Q: The target is a DUF4258 domain-containing protein from a Bacteroidota bacterium.

Target sequence: MDFVYSKHALIQIELRNLPVSAVEDVLRNPDRIINDVADVLVYQKVVIEAGKSYLYRVFVNASKTPGMVITAYRTSKTDKYENKI

Starting antibody Fv: VH: DVQLQESGPSLVKPSQTLSLTCSVTGDSISNHFWSWIRKFPGNRLEYMGFVGNGDKTQYNPSLKSRISITRDTSKNQYYLDLNSVTTEDTATYYCANANLEYWGQGTLVTVSA VL: DIVLTQSPATLSVTPGNSVSLSCRASQSVLDFLHWYQQKSHESPRLLIKYADDLESGIPSRFSGSGSGTDFTLSINSVETEDFGMYFCQQSYGEPWTFGGGTKLEIK

Co-folded model of the target and the binder:
């Protein structure tokens, strides 16, 4: 599955110290995909980094083909979004 | 531990350039993004901009024609230059890391004739 | 610019009681809303990142909630060391912006 990155997303990923390889792994092998609003999908995966668990959340504008990554972050609140069905 | 420390003049005359230095210890400034923020009298905070890897910059549009943020990785320092200051630029200036987790102690700069 | 409106401007509380501080964004910032405390003569201190992720070293009596446009900082059983200014900050839209602050003071 192919994705493109906006210029803004690349800057924010680097600024937040997110390895691009980790973001790409989330996009290829997500644990969950959530519809946030309209055409925005959230690709999520729990990733272990140095013995600590993080939930990566990658925001994709799915109205584009290929989908466009618009931003991303990670959080230690790994179970926050499990109840959003 | 990463520590940031602002330095520079505390008094600047109108129309001059305000120049500040942020000295970073405990990590290299290479491969990271670094911010300037200011707090006006009356508790209003303003994000001014950043400099990062590859000397990428982004500035608050309200300051775009007057602001420059640069770095010197050999000195582990980054800098703020704000041109053509007025009394409205009187504020406490902070340096901080990209995610605004670590802040310097702040330095008050007064712009006065 | 995305405007962050904090309310109330001042909140007076007796230590031991709980409070909630509001931050409302003029447009959605998704989860990209952060909370800071600033005491007199100190630098801002990050409390909560990404709406609800407690920063390491911050007491568990602090918590955050919300997404999109409406966000809340809650302090269970306020302690005397908690008095000061509280700011929200968004990192979704450019430029990044701060709210006007809420002063938490002793009643």
């Amino acid at each position: 599955m192919d994705f493109v990155y906006s210029k803004h997303a690349l800057i924010q990923i680097e600024l937040r110290n997110l390895p691009v390889s980790a973001v790409e792994d989330v996009l290829r092998n997500p644990d969950r995909i959530i519809n946030d609003v309209a055409d925005v999908l959230v690709y999520q995966k729990v990733v272990i980094e140095a013995g600590k668990s993080y939930l990566y959340r990658v925001f994709v504008n799915a109205s584009k083909t290929p989908g466009m990554v618009i931003t991303a972050y990670r959080t230690s609140k790994t179970d926050k979004y499990e109840n959003k069905i | 531990d990463v520590q940031l420390q602002e330095s520079g003049p505390s008094l600047v005359k109108p129309s001059q350039t305000l120049s500040l230095t942020c000295s970073v210890t405990g990590d290299s400034i290479s491969n990271h993004f670094w911010s300037w923020i200011r707090k006006f009298p009356g508790n209003r905070l303003e994000y001014m901009g950043f400099v990062g890897n590859g000397d990428k910059t982004q500035y608050n549009p309200s300051l775009k024609s007057r602001i420059s943020i640069t770095r010197d990785t050999s000195k582990n320092q980054y800098y703020l230059d704000l041109n053509s200051v007025t009394t409205e630029d009187t504020a406490t200036y902070y340096c901080a890391n990209a995610n605004l987790e670590y802040w310097g102690q702040g330095t008050l700069v007064t712009v006065s004739a | 610019d995305i405007v962050l409106t904090q309310s109330p401007a001042t909140l007076s509380v007796t230590p031991g009681n709980s409070v909630s501080l509001s931050c409302r964004a003029s447009q959605s910032v998704l989860d990209f809303l952060h909370w800071y405390q600033q005491k007199s003569h100190e630098s801002p201190r990050l409390l909560i990142k990404y709406a609800d992720d407690l920063e390491s070293g911050i007491p568990s009596r602090f918590s955050g909630s919300g997404s999109g446009t409406d966000f809340t900082l809650s302090i269970n059983s306020v302690e005397t060391e908690d008095f000061g200014m509280y700011f929200c900050q968004q990192s979704y839209g450019e430029p990044w912006t701060f709210g006007g602050g809420t002063k938490l003071e002793i009643k």

A: All structures and binding outcomes here are predictions, with no measured affinities behind them. Numbering is sequential along each chain; H: and L: mark the antibody's heavy and light chains, and unprefixed residues are the target's.

Q: In CDR-L3, L:W96 packs on L15. What does L:W96F do?

A: Computed binding stays about level, so the starting design remains the reference. The smaller ring leaves L15 and only grazes Q12, while H:N53 loses its hydrogen bond to E14. Tryptophan seems dispensable here.

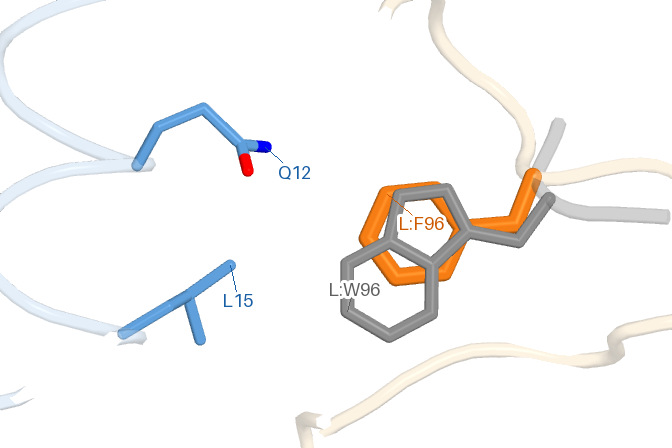
L:W96F beside Q12 and L15, with the old side chain gray, the new one orange and target residues blue. Each close-up shows one of several predicted models, with close polar atoms joined by dashes; the description keeps to bonds found in a majority of the models.

Q: What about H:N31Q/L:Y50G? H:N31 brushes N17, while L:Y50 hydrogen-bonds to R16 and rests against Y73.

A: This variant underperforms badly in silico and has no reliable pose. Removing the tyrosine ring may cost support at Y73, but the two replacements cannot be separated.

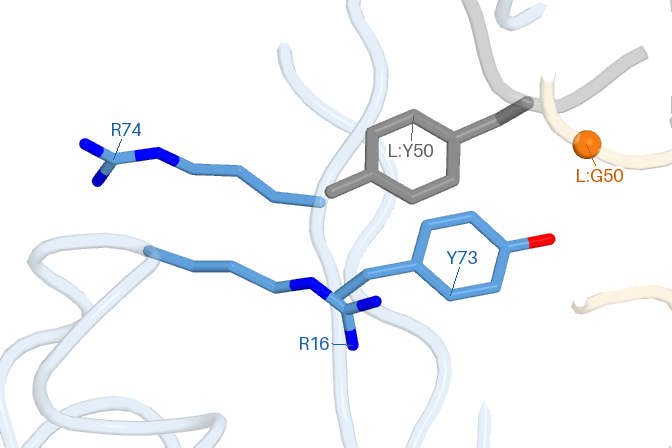
L:Y50G with R16, Y73 and R74.

Q: H:F50, in CDR-H2, lies against L15. How does H:F50H fare?

A: It ranks far lower, with no dependable model of the complex. Histidine keeps a ring, but a smaller, polar one, probably a poor partner for leucine.

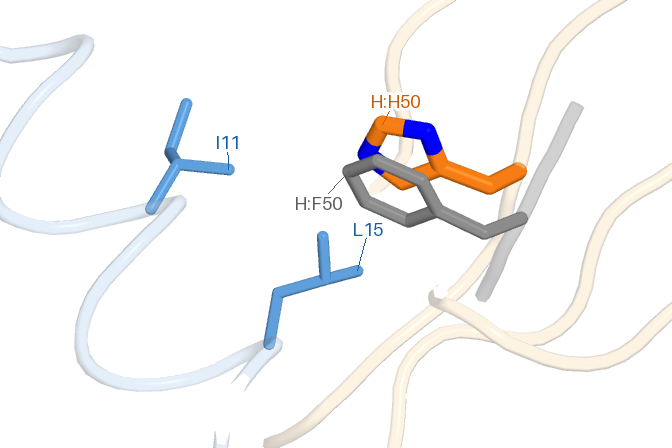
H:F50H near I11 and L15.

Q: L:D53, in CDR-L2, hydrogen-bonds to T75 and S76 and leans on K77. And L:D53G?

A: Computed binding drops sharply, and the pose becomes uncertain. Glycine has no side chain to accept hydrogen bonds or complement the nearby lysine, which likely explains the loss.

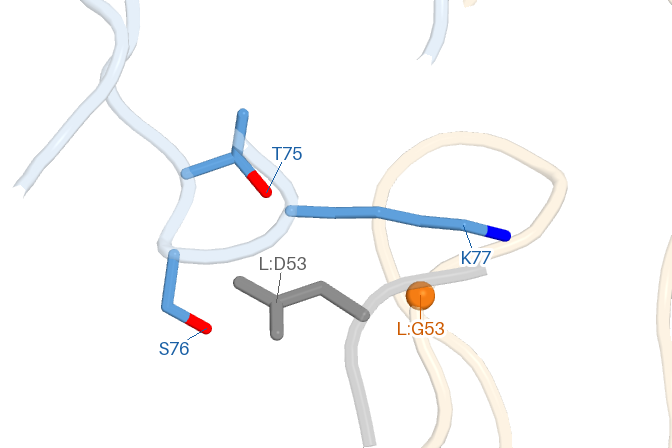
L:D53G alongside T75, S76 and K77.

Q: H:N53 hydrogen-bonds to E14, and L:S91 makes a backbone hydrogen bond with R16. What happens with H:N53Y/L:S91G?

A: The pair is predicted to weaken binding greatly, leaving no trustworthy pose. Tyrosine may be too bulky beside E14, or glycine may loosen CDR-L3.

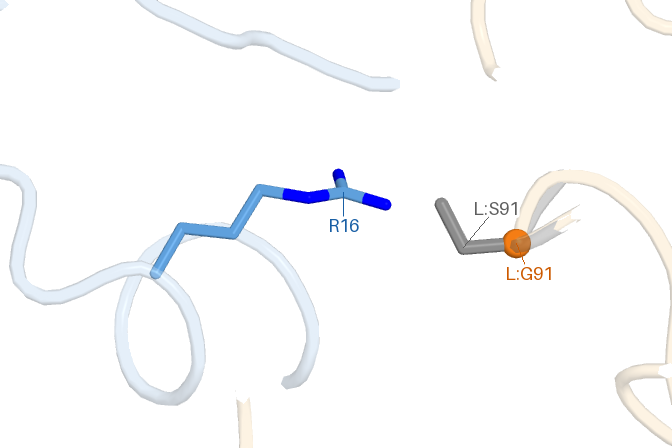
L:S91G near R16, with the variant superposed on the reference pose.

Q: H:N99, in CDR-H3, only skims L15 and R16. What comes of H:N99Q?

A: It outperforms the starting design in silico and becomes the reference. Glutamine hydrogen-bonds to the backbone of L15 and packs against R16. Its extra methylene apparently brings the same amide group within reach of the target helix.

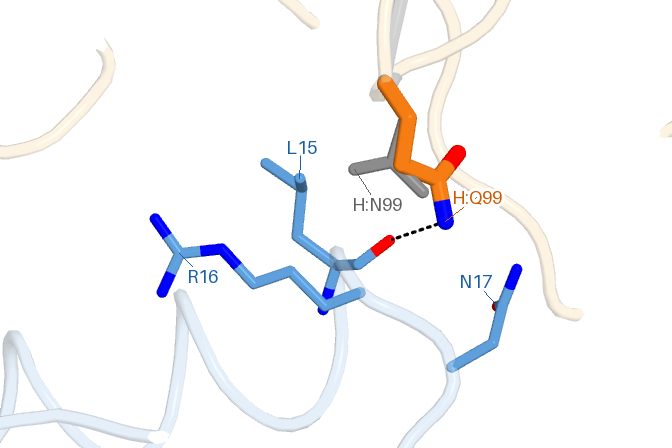
H:N99Q with L15, R16 and N17.

Q: In this reference, H:F50 contacts both I11 and L15. How does H:F50L compare?

A: Computed binding goes down, so phenylalanine stays. Leucine loses I11 and hardly reaches L15. Elsewhere, hydrogen bonds form from L:D52 to K77, L:S91 to R16 and L:Y92 to H8, while L:D53 loses its bond to S76. Taken with the histidine result, this suggests the site needs both size and nonpolar character.

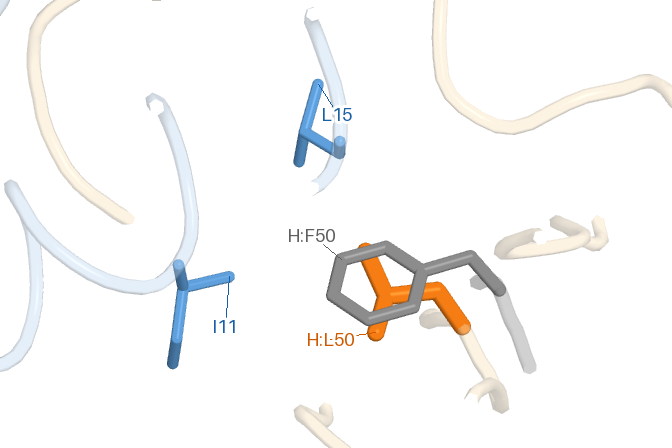
H:F50L beside I11 and L15.

Q: What about H:N53V/L:Y50L, where the asparagine bonds to E14 and the tyrosine packs on Y73?

A: The variant falls far below the reference and cannot be placed confidently. Valine's side chain cannot hydrogen-bond, and leucine lacks a flat aromatic face; either could matter.

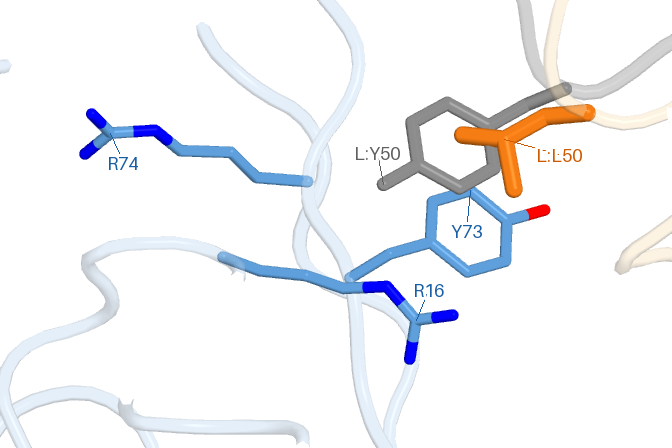
L:Y50L with R16, Y73 and R74.

Q: L:D31, in CDR-L1, forms a salt bridge with R57, and both packs on and hydrogen-bonds to Y73. L:D53 still engages T75, S76 and K77. What does L:D31A/L:D53F give?

A: A steep fall in computed binding, without a credible pose. Both replacements remove negative charges facing basic residues, a plausible cause, though their shares are unknown.

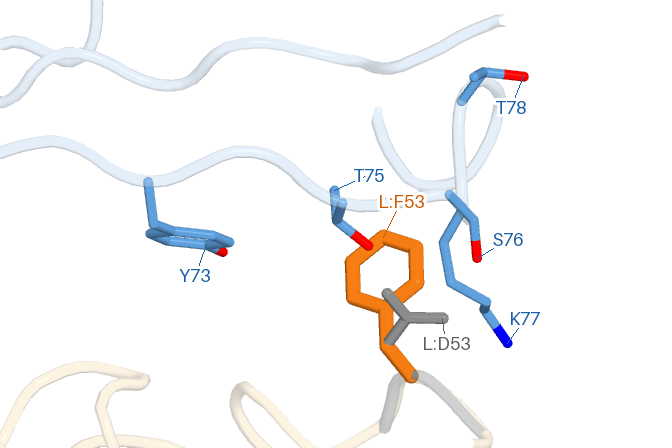
L:D53F near Y73, T75, S76, K77 and T78, overlaid on the reference pose.

Q: L:F32 nestles among R16, F59, T71, A72 and Y73, and H:N53 bonds to E14. How does H:N53Y/L:F32Q rank?

A: Much lower, and its placement is unresolved. Polar, flexible glutamine probably cannot reproduce the ring's broad packing. However, H:N53Y also appears in an earlier poorly ranked pair and may contribute.

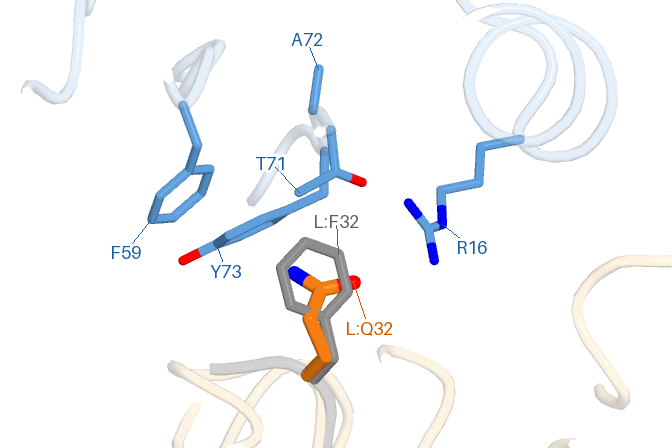
L:F32Q among R16, F59, T71, A72 and Y73, superposed on the reference pose.

Q: L:D31 engages R57 and Y73, and L:W96 sits on L15. What is the result of L:D31E/L:W96F?

A: The combination is predicted to strengthen binding and becomes the reference. L:E31 keeps R57 and Y73, adds packing on F59 and hydrogen-bonds to Y81, although it approaches the like-charged D36. L:F96 packs on Q12. The outlying hydrogen-bond changes seen with H:F50L recur, and H:N53 loses its bond to E14. Since L:W96F alone makes little difference in the starting design, glutamate's longer reach is the likelier cause, but it is never tested alone.

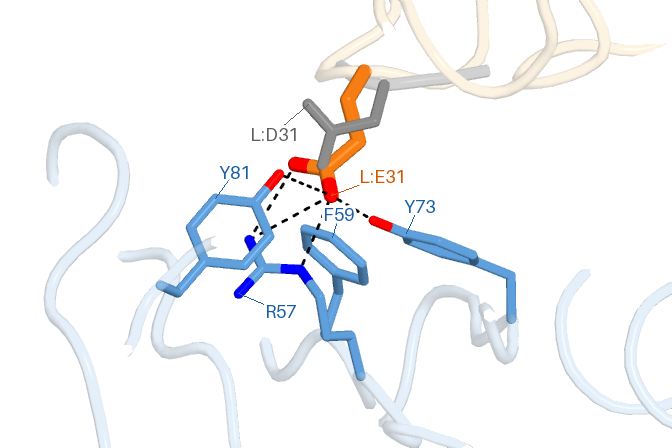
L:D31E with R57, F59, Y73 and Y81.

Q: H:F50 covers I11 and L15, while L:Y50 packs on Y73 and now has a backbone hydrogen bond with K80. And H:F50L/L:Y50K?

A: In silico it underperforms by a wide margin, with no convincing pose. H:F50L is already unfavorable alone, and lysine may compound that by putting positive charge near a basic surface.

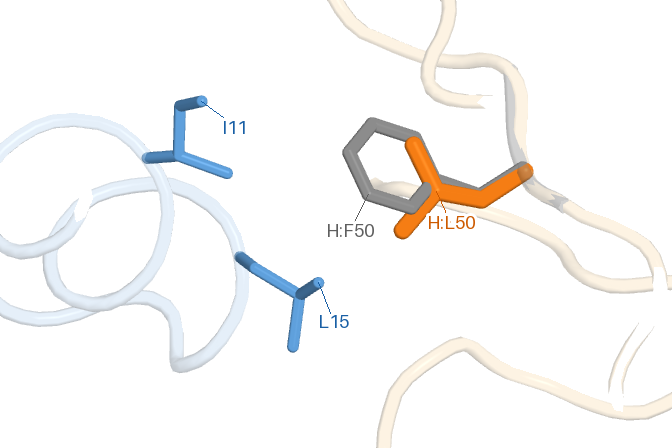
H:F50L near I11 and L15, laid over the reference pose.

Q: L:D52 forms salt bridges with K77 and K80, and L:D53 hydrogen-bonds to T75. What follows from L:D52Q/L:D53L?

A: Predicted binding weakens drastically, and no reliable arrangement emerges. Neutralizing both aspartates presumably removes this loop's attraction to the lysines.

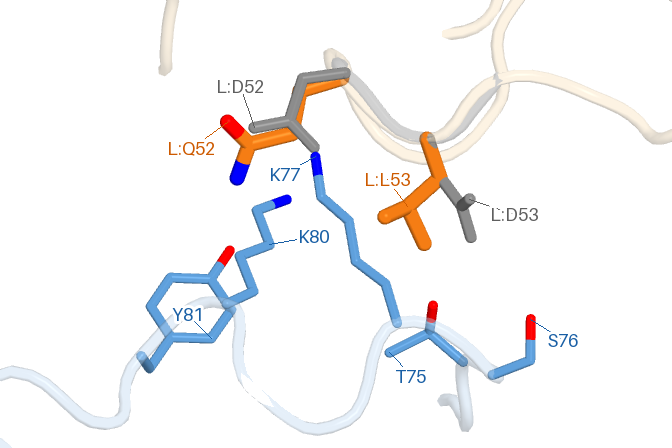
L:D52Q/L:D53L with T75, S76, K77, K80 and Y81, overlaid on the reference pose.

Q: In CDR-L3, L:Y92 has a backbone hydrogen bond with H8 and packs on T71, while L:E94 bonds to and rests on H8. How does L:Y92L/L:E94N do?

A: It ranks higher and takes over as the reference. L:L92 keeps the backbone bond but leaves T71, L:N94 scarcely touches H8, and H:N53 regains its bond to E14. These contacts do not readily explain the gain, and neither replacement can be credited alone.

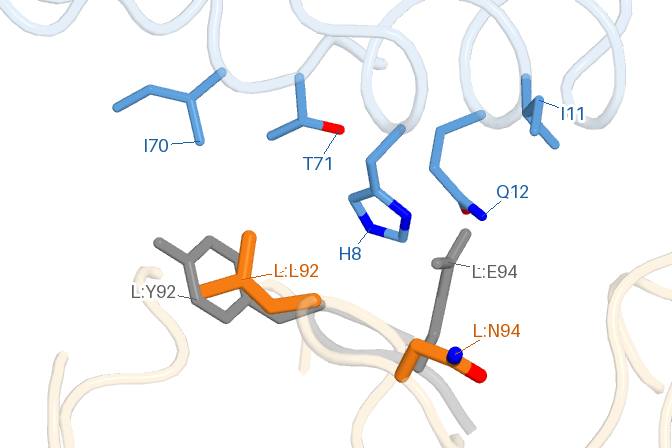
L:Y92L/L:E94N with H8, I11, Q12, I70 and T71.

Q: H:K56 forms a salt bridge with E14, and H:A98 packs on L15. What about H:K56R/H:A98L?

A: Computed binding goes down steeply, the pose is doubtful, and the reference stands. Arginine keeps the charge but changes its shape, while leucine may crowd L15; either could be responsible.

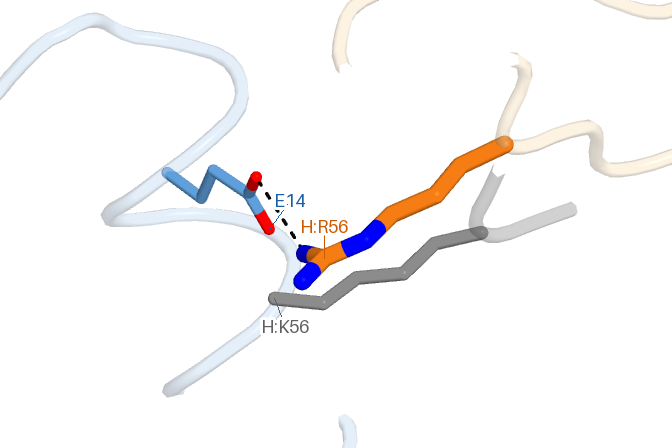
H:K56R beside E14.

Q: Which design is best overall?

A: The one carrying H:N99Q/L:D31E/L:Y92L/L:E94N/L:W96F. It far outperforms the start in silico, and its interface is modelled with confidence.

Final sequence: VH: DVQLQESGPSLVKPSQTLSLTCSVTGDSISNHFWSWIRKFPGNRLEYMGFVGNGDKTQYNPSLKSRISITRDTSKNQYYLDLNSVTTEDTATYYCANAQLEYWGQGTLVTVSA VL: DIVLTQSPATLSVTPGNSVSLSCRASQSVLEFLHWYQQKSHESPRLLIKYADDLESGIPSRFSGSGSGTDFTLSINSVETEDFGMYFCQQSLGNPFTFGGGTKLEIK

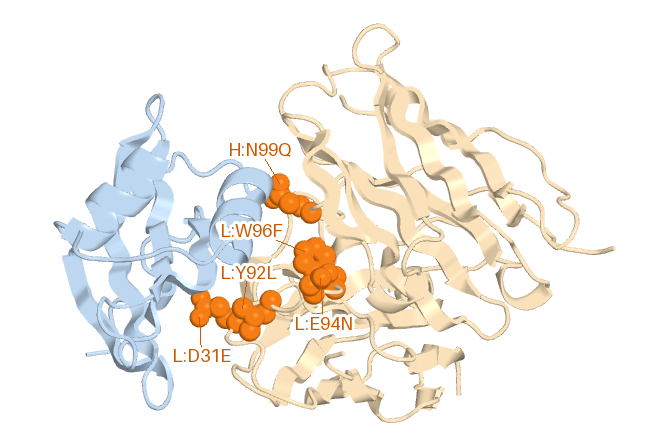
The final complex, with the target pale blue, the binder pale orange and side chains differing from the start as orange spheres.

Q: What does this target want from a binder?

A: Along the target helix, the predictions favor a large nonpolar ring at H:50 against I11 and L15, and glutamine at H:99 to reach the backbone of L15. H:F33 and the small H:A98 add packing on L15, while H:N53 and H:K56 give E14 polar and positive partners.

Around Y73, they favor the aromatic L:F32 and L:Y50. The basic surface calls for acids: glutamate at L:31 for R57, and aspartates at L:52 and L:53 by T75, K77 and K80. CDR-L3 accepts replacements at L:92, L:94 and L:96, with its backbone hydrogen bonds to H8 and R16 retained.

The clearest things to avoid are a smaller or more polar side chain at H:50 and glycine at L:53. On the less certain evidence of paired replacements, the predictions also argue against removing the other acids or the rings around Y73, and against adding bulk at H:53 or H:98.